Target, the lysine N-acyltransferase MbtK from Streptomycetaceae (possibly a single domain): MSPSSLSPRASTLAEAETVRLTPRHLRAGPTGPLAEAARWGAVALSAGRFSLHEIHPKRDVPLLHAWMNDPSIAHWWDLAGDEDVVRRHLATRALRAPGGCYLGCVDDEPISYWELYRADLDELARVYPARPHDVGIHLLVGPPAWRGRGIGSLLLRAVTELVLRAAPDTARVVAEPDVRNTISIAAFERAGFERVATLELPDKAAALMMRHRVPSEAGARP

Starting binder, a nanobody: EVQLVESGGGLVQPGGSLRLSCAASGFTVSNYRMAWFRQAPGKEREFVAESLPDDIIIYGASVVGRFTMSRDDSKNTVYLQMNSLRAEDTAVYYCAASDLSSYVRGPDYWGQGTLVTVSS

Predicted starting complex, target first:
Amino acid sequence: MSPSSLSPRASTLAEAETVRLTPRHLRAGPTGPLAEAARWGAVALSAGRFSLHEIHPKRDVPLLHAWMNDPSIAHWWDLAGDEDVVRRHLATRALRAPGGCYLGCVDDEPISYWELYRADLDELARVYPARPHDVGIHLLVGPPAWRGRGIGSLLLRAVTELVLRAAPDTARVVAEPDVRNTISIAAFERAGFERVATLELPDKAAALMMRHRVPSEAGARP
Amino acid sequence: EVQLVESGGGLVQPGGSLRLSCAASGFTVSNYRMAWFRQAPGKEREFVAESLPDDIIIYGASVVGRFTMSRDDSKNTVYLQMNSLRAEDTAVYYCAASDLSSYVRGPDYWGQGTLVTVSS
Repeated sequence: MSPSSLSPRASTLAEAETVRLTPRHLRAGPTGPLAEAARWGAVALSAGRFSLHEIHPKRDVPLLHAWMNDPSIAHWWDLAGDEDVVRRHLATRALRAPGGCYLGCVDDEPISYWELYRADLDELARVYPARPHDVGIHLLVGPPAWRGRGIGSLLLRAVTELVLRAAPDTARVVAEPDVRNTISIAAFERAGFERVATLELPDKAAALMMRHRVPSEAGARP
Repeated sequence: EVQLVESGGGLVQPGGSLRLSCAASGFTVSNYRMAWFRQAPGKEREFVAESLPDDIIIYGASVVGRFTMSRDDSKNTVYLQMNSLRAEDTAVYYCAASDLSSYVRGPDYWGQGTLVTVSS
């Protein structure tokens, strides 16, 4: 519960001063479609049926803790440690304005962790030309057996389609992988994201990856 | 000019099956996002399934595991195989199509609908 957060979430019934943008930004608690991603249904993939599931901390923190302490995940996520590290992370994300954290499952087997959020209402919006209803995505593929076979890009395509269906006002989906994470950048590109800028963030230089709802919007000409 | 014609609706018992068809003319289904929606009496229209050009198929939560959508590009037709039907599946089922360039507004074309009644 950081009082210095500029994210509108906060919150709560308390309406932060920084959220005088629209009536929807003034509402407390989870609002909008990103908070309901477990209800978005499923995507049929070659690997099986993929869907997003609610995180139940008692059930799921041990699994997430194991994933966050995998060195290849910890390198980028920096959430290694005891279970309280993951528990605090989840609690902090729950305080952000419209969004949620989810397990991504194939045939009900958890294989991924997802963070969905309104990027236009997040601190990220201070460093790129955000548009209303931009949605941000963070992901990891947990089990080693599921990594390195193009699964990440397939899941990114699946989740991006779910977002665009569930959030009809959203024209763009964004992500900001570390510029050194060339594997992640390539996975975003294979999922139809374009690298549109480099962002200087406090903790990294990030590639701004962007997917538009209309596939040729960036290339369209009169 | 553009037409979507649904067929295959009818009366079926709980636990039964139906296959809906949507024949398209005036455009090529393989270039469009083809979708099924349904509307029960007194309720808002509900998303059922959508087939994207790249063989990605999205299902609504209420039908996952029971309904299967498919396309036959040679017949310019999409299908909805409905299994394990329940009373709550009673609705008018609509075929819809979205041109990628106008997807932001939702479906551009709608069929007339076909009624599915699950035994009551």

The site centred on a target helix bearing R157, E161 and R165, and a strand containing A42 to A44. The binder's D54, R33 and E50 formed salt bridges with those helix residues, respectively, while its CDR2 backbone paired with the strand. Numbering is sequential along each chain, with no antibody scheme applied.

All structures and outcomes here were computed, and none was tested at the bench. Each candidate was made from, and compared with, the best binder so far, called the template.

The first candidate, I to A at position 58 and Y to I at 59, was predicted to bind much more weakly. I58 had rested against target E161, and the Y59 backbone had hydrogen-bonded to target A42. No reliable pose emerged; the smaller side chains may have left CDR2 poorly supported.

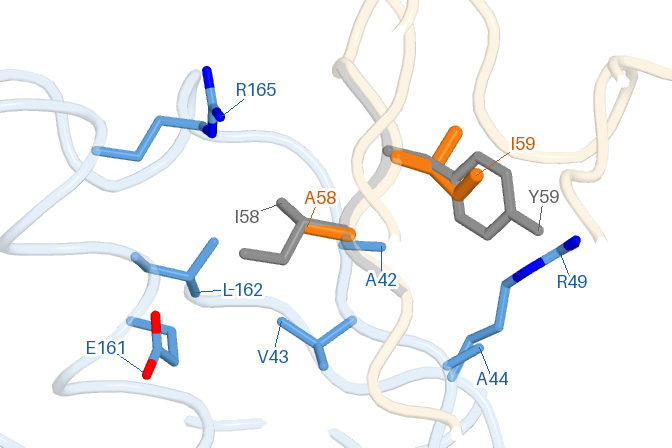
Positions 58 and 59 overlaid on the template's pose near target A42 and E161, with old side chains gray, new ones orange and target residues blue. These views use one predicted model apiece and draw its polar contacts as dashes; some don't hold up in repeat predictions, and the text doesn't count them.

Mutating I to L at position 57, I to D at 58 and Y to D at 103 also gave much weaker predicted binding, with no dependable placement. Y103 had leaned on target R213. Aspartate at 58 would have faced target E161, a plausible repulsion, though it was not tested alone.

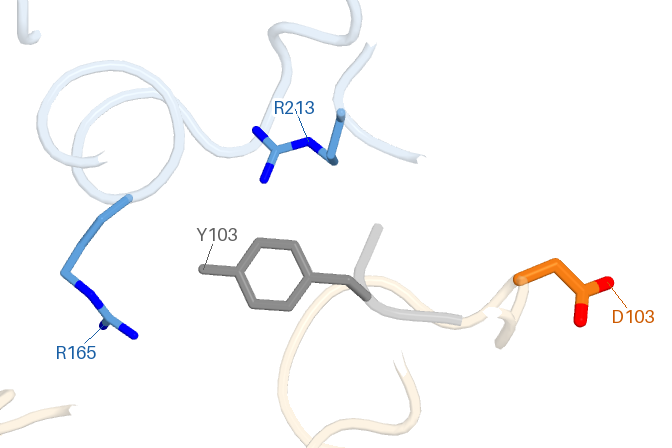
Y to D at 103, overlaid on the template's pose near target R165 and R213.

With L to H at position 52, D to Q at 54 and I to M at 57, the binder was expected to bind much more weakly. Its pose was uncertain. Neutral glutamine could not preserve the salt bridge to target R157, and histidine may have fitted against target E161 less well than leucine.

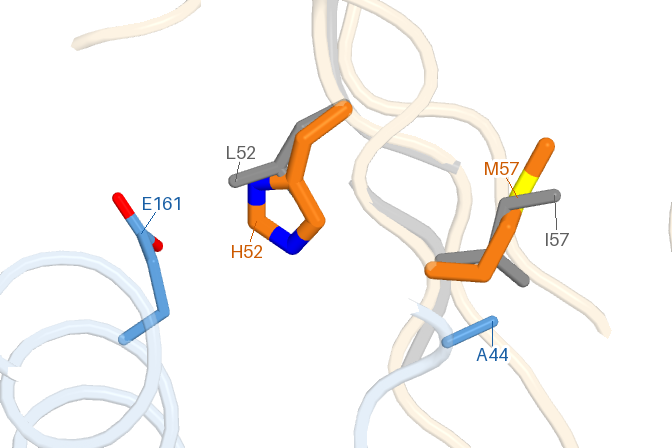
I to M at 57 and L to H at 52, on the template's pose beside target A44 and E161.

Next came I to L at position 56 and I to T at 57, predicted to bind much more tightly. L56 kept the contact with target R157 and also reached target V43, while T57 retained the backbone hydrogen bond to target A44. Leucine's shape may have bridged helix and strand better, although threonine, which favors strands, could also have contributed. This became the template.

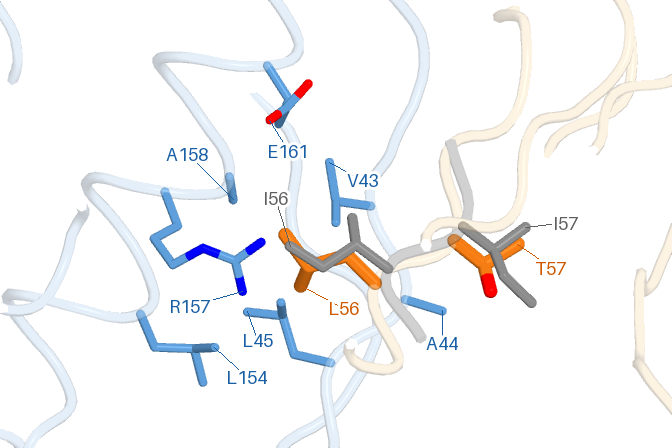
I to L at 56 and I to T at 57, with target V43, A44 and R157.

D to S at position 54, L to H at 56 and L to I at 100 made predicted binding much weaker and left the pose unresolved. L100 had only grazed the target, so the likelier costs were the charge facing target R157 and the hydrophobic contact with target V43.

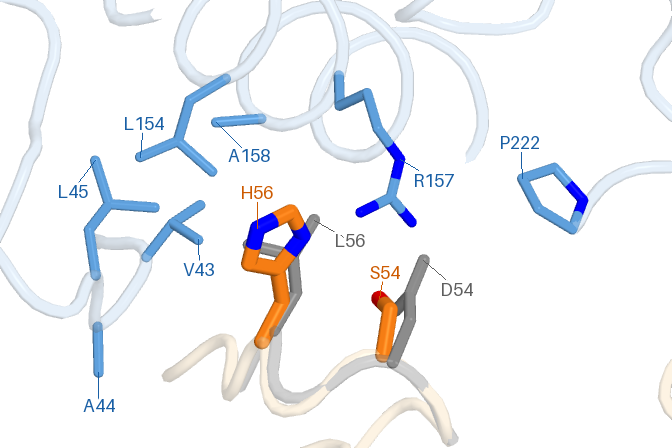
L to H at 56 and D to S at 54, on the template's pose near target V43 and R157.

A candidate with L to D at position 52 and V to T at 104 was modelled as binding much more weakly. It could not be placed reliably. V104 had been peripheral, but L52 had lain against target E161, where a second carboxylate was probably unwelcome.

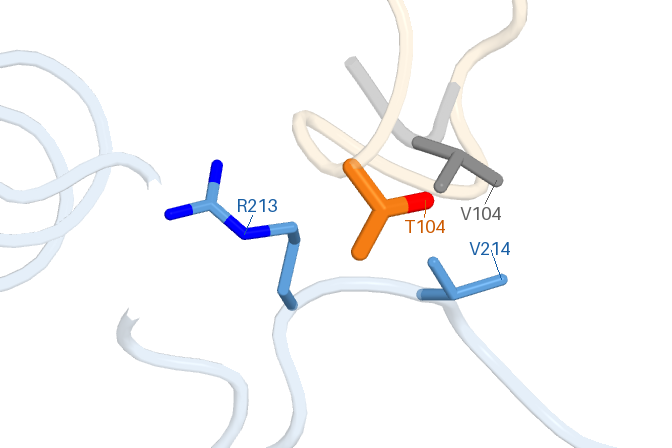
V to T at 104, overlaid on the template's pose beside target R213 and V214.

R to K at position 33 with L to K at 56 was likewise predicted to bind much more weakly, without a trustworthy pose. Lysine kept the charge facing target E161 but lacked arginine's reach, and at 56 it would have brought a charge near the hydrophobic target V43. Either could have hurt.

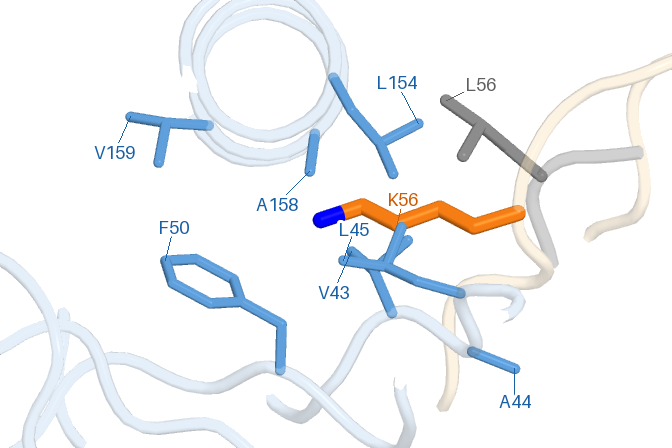
L to K at 56, on the template's pose among target V43, L45 and L154.

In CDR3, S to D at position 101, Y to F at 103 and V to G at 104 produced much weaker computed binding. F103 settled against target E161 and R213, while D101 and G104 only brushed the target. These contacts did not explain the loss.

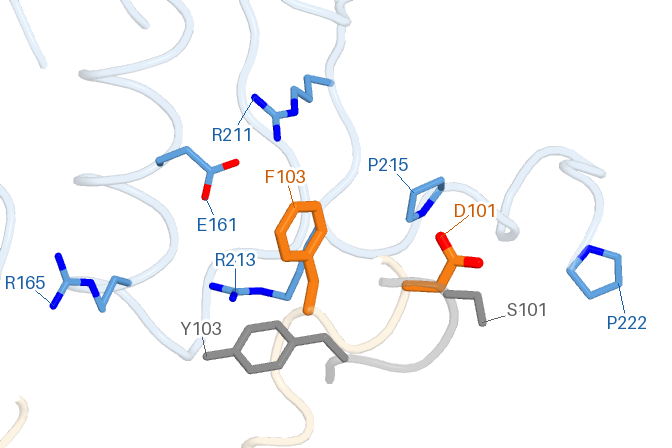
Y to F at 103 and S to D at 101, with target E161, R213 and P215.

After mutation of L to N at position 52 and Y to H at 59, the binder was predicted to bind much more weakly. No convincing pose was found. Every candidate that replaced L52 with a more polar residue had lost, suggesting that its packing against target E161 mattered, though other mutations always came along.

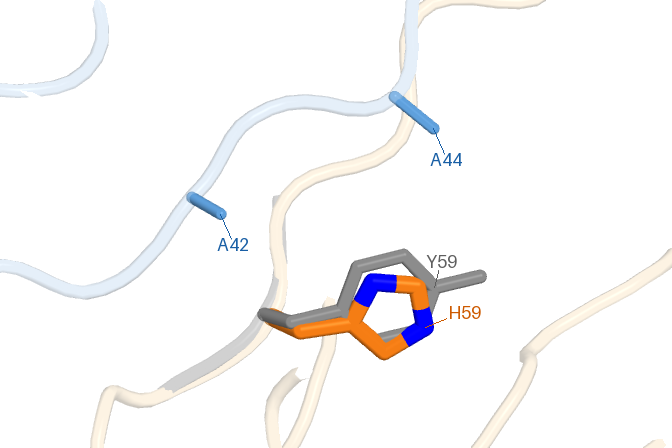
Y to H at 59, overlaid on the template's pose near target A42 and A44.

L to G at position 100 with S to D at 101 was predicted to bind more tightly. The pose shifted. Where S101 had scarcely touched, D101 formed a salt bridge with target R211 and hydrogen bonds with target R213 and V214, despite lying near target E161. Binder D99 also gained a hydrogen bond to the target's E217 backbone. The same aspartate had made little contact alongside L100, so glycine may have let the loop turn into place. Both mutations were carried forward.

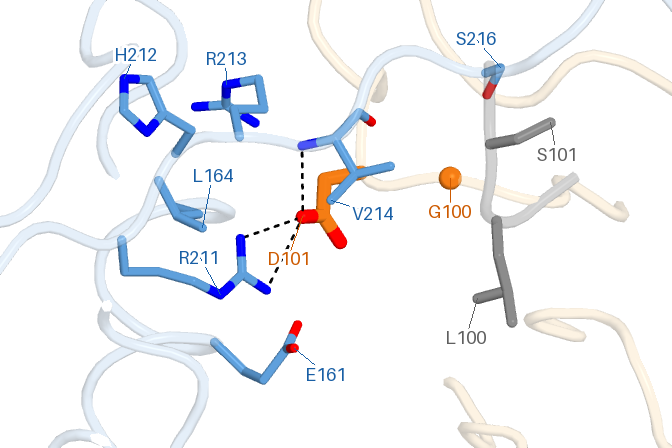
S to D at 101 and L to G at 100 near target R211, R213 and V214, with the old binder laid onto the new pose.

D to R at position 99, S to D at 102 and R to Y at 105 gave tighter predicted binding. R99 stayed against target E217, giving up a hydrogen bond but removing a like-charge pairing. Unlike the loosely placed serine, D102 packed against target R213 and paired its backbone with target V214. Position 105 had no stable contact before or after. Better charge matching was a plausible reason for the gain, and this became the template.

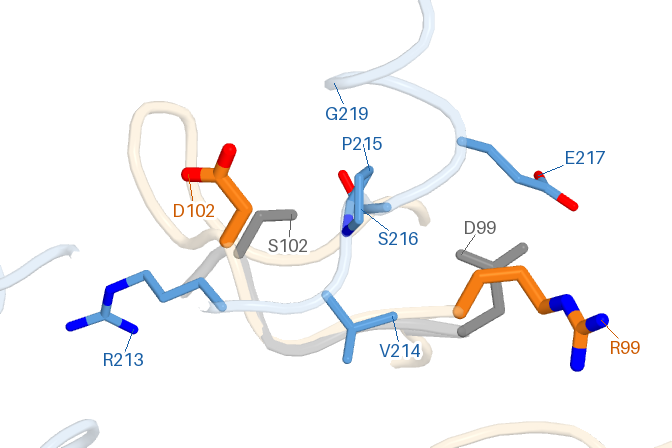
D to R at 99 and S to D at 102, with target R213, V214 and E217.

The candidate carrying L to I at position 56, T to I at 57 and R to E at 99 was expected to bind more weakly. Position 56 lost target V43, E99 put a negative charge back beside target E217, and D102 lost its backbone bond to target V214. New contacts, including a salt bridge from binder D108 to target R221, apparently did not compensate.

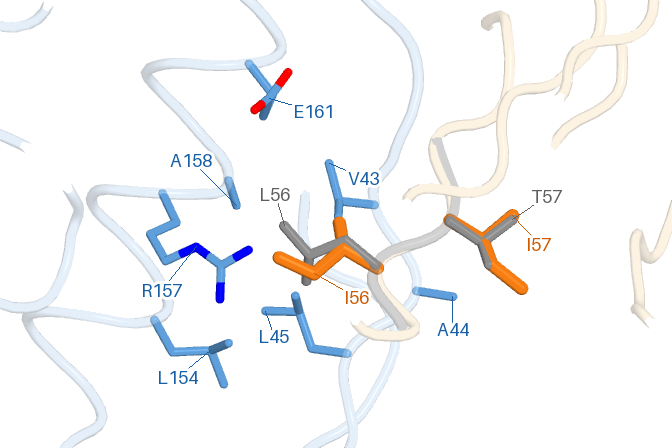
L to I at 56 and T to I at 57, with target V43, A44 and R157.

G to I at position 100 and D to Y at 101 led to much weaker predicted binding. The pose moved, and Y101 merely skimmed the target, without aspartate's salt bridge to target R211 or its hydrogen bonds. Binder R99, D102 and D108 also lost contacts, suggesting that the glycine and aspartate had organized the loop.

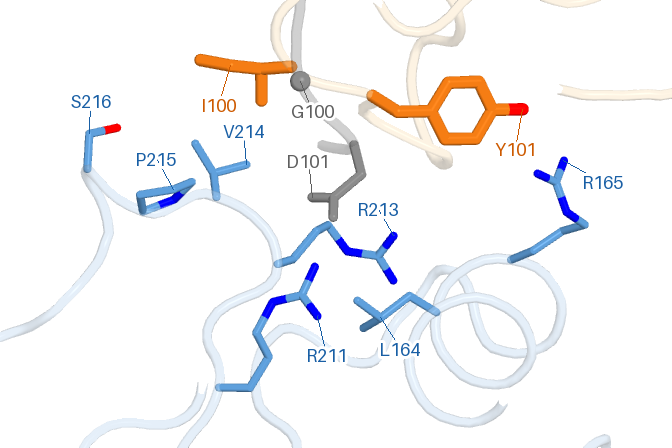
D to Y at 101 and G to I at 100, with target R211, R213 and V214.

With D to E at position 54 and I to Y at 58, the binder was computed to bind much more weakly. E54 kept the salt bridge to target R157, and Y58 extended beyond target E161 to touch V43, A158 and L162. The added contacts offered no explanation for the decline.

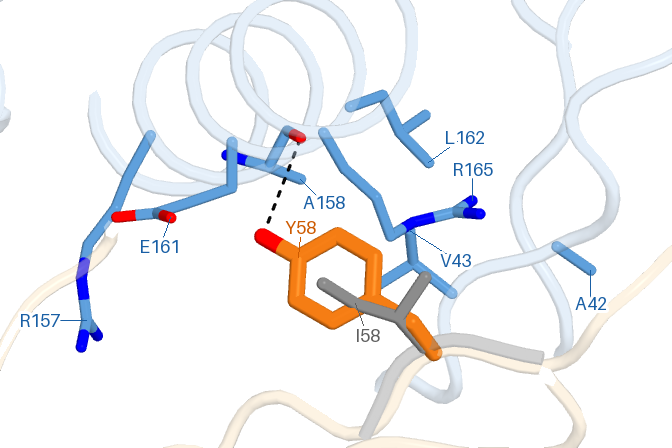
I to Y at 58, among target V43, A158, E161 and L162.

I to F at position 58 with G to Y at 100 was also predicted to bind much more weakly. F58 covered much the same patch as tyrosine had, and Y100 lay along target V214 to E217. The bulkier residues may have introduced strain, but the contacts did not show the cause.

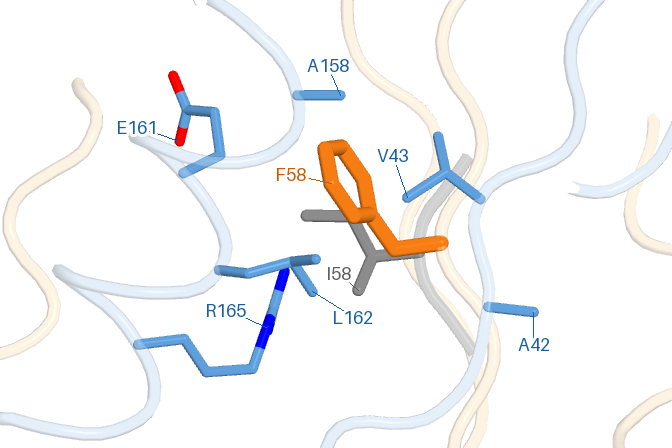
I to F at 58, among target V43, A158, E161 and L162.

For R to E at position 99 and G to L at 100, predicted binding was much weaker. E99 formed a salt bridge with target R221 and L100 met target P215 and S216, but D101 lost its hydrogen bond and packing with target R213. This fitted the idea that the loop needed glycine's small size or flexibility.

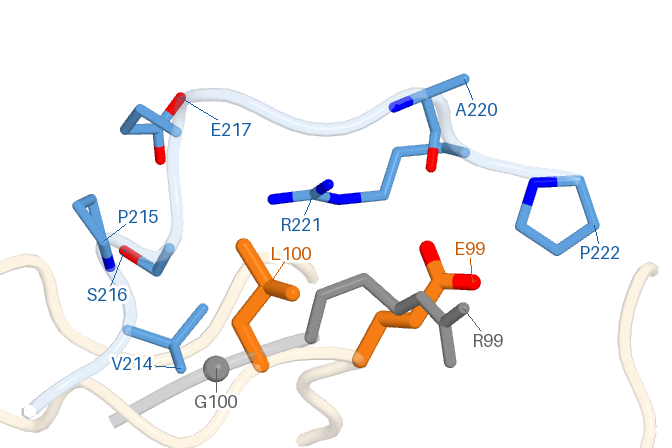
G to L at 100 and R to E at 99, with target P215, S216 and R221.

The best design overall came from the eleventh candidate and carried L56, T57, R99, G100, D101, D102 and Y105. It was predicted to bind much more tightly than the starting nanobody, with a confidently modelled interface.

Final sequence: EVQLVESGGGLVQPGGSLRLSCAASGFTVSNYRMAWFRQAPGKEREFVAESLPDDLTIYGASVVGRFTMSRDDSKNTVYLQMNSLRAEDTAVYYCAASRGDDYVYGPDYWGQGTLVTVSS

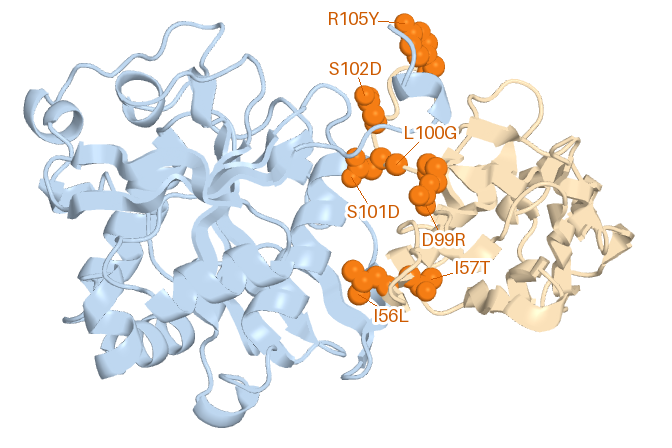
The final complex, with the target pale blue, the binder pale orange and side chains that differ from the start as orange spheres.

The predictions favored a binder whose backbone at 57 and 59 paired with target A44 and A42, with leucine at 56, alongside T57, spanning target V43 and R157. Against the helix, they favored keeping the aliphatic L52 and I58 and the charged R33, E50 and D54. Framework residues F47 and V64 added packing but were never varied.

In CDR3, they favored glycine at 100 followed by aspartates engaging target R211, R213 and V214, and arginine over an acid at 99. Binder Y32, D108 and Y109 supplied hydrogen bonds around target E217.

Disfavored candidates had polar or charged residues at 52 or 56, small, acidic or aromatic residues at 58, or bulk in place of G100. Since mutations always came in groups, these preferences remained inferences, and extra contact alone did not ensure tighter predicted binding.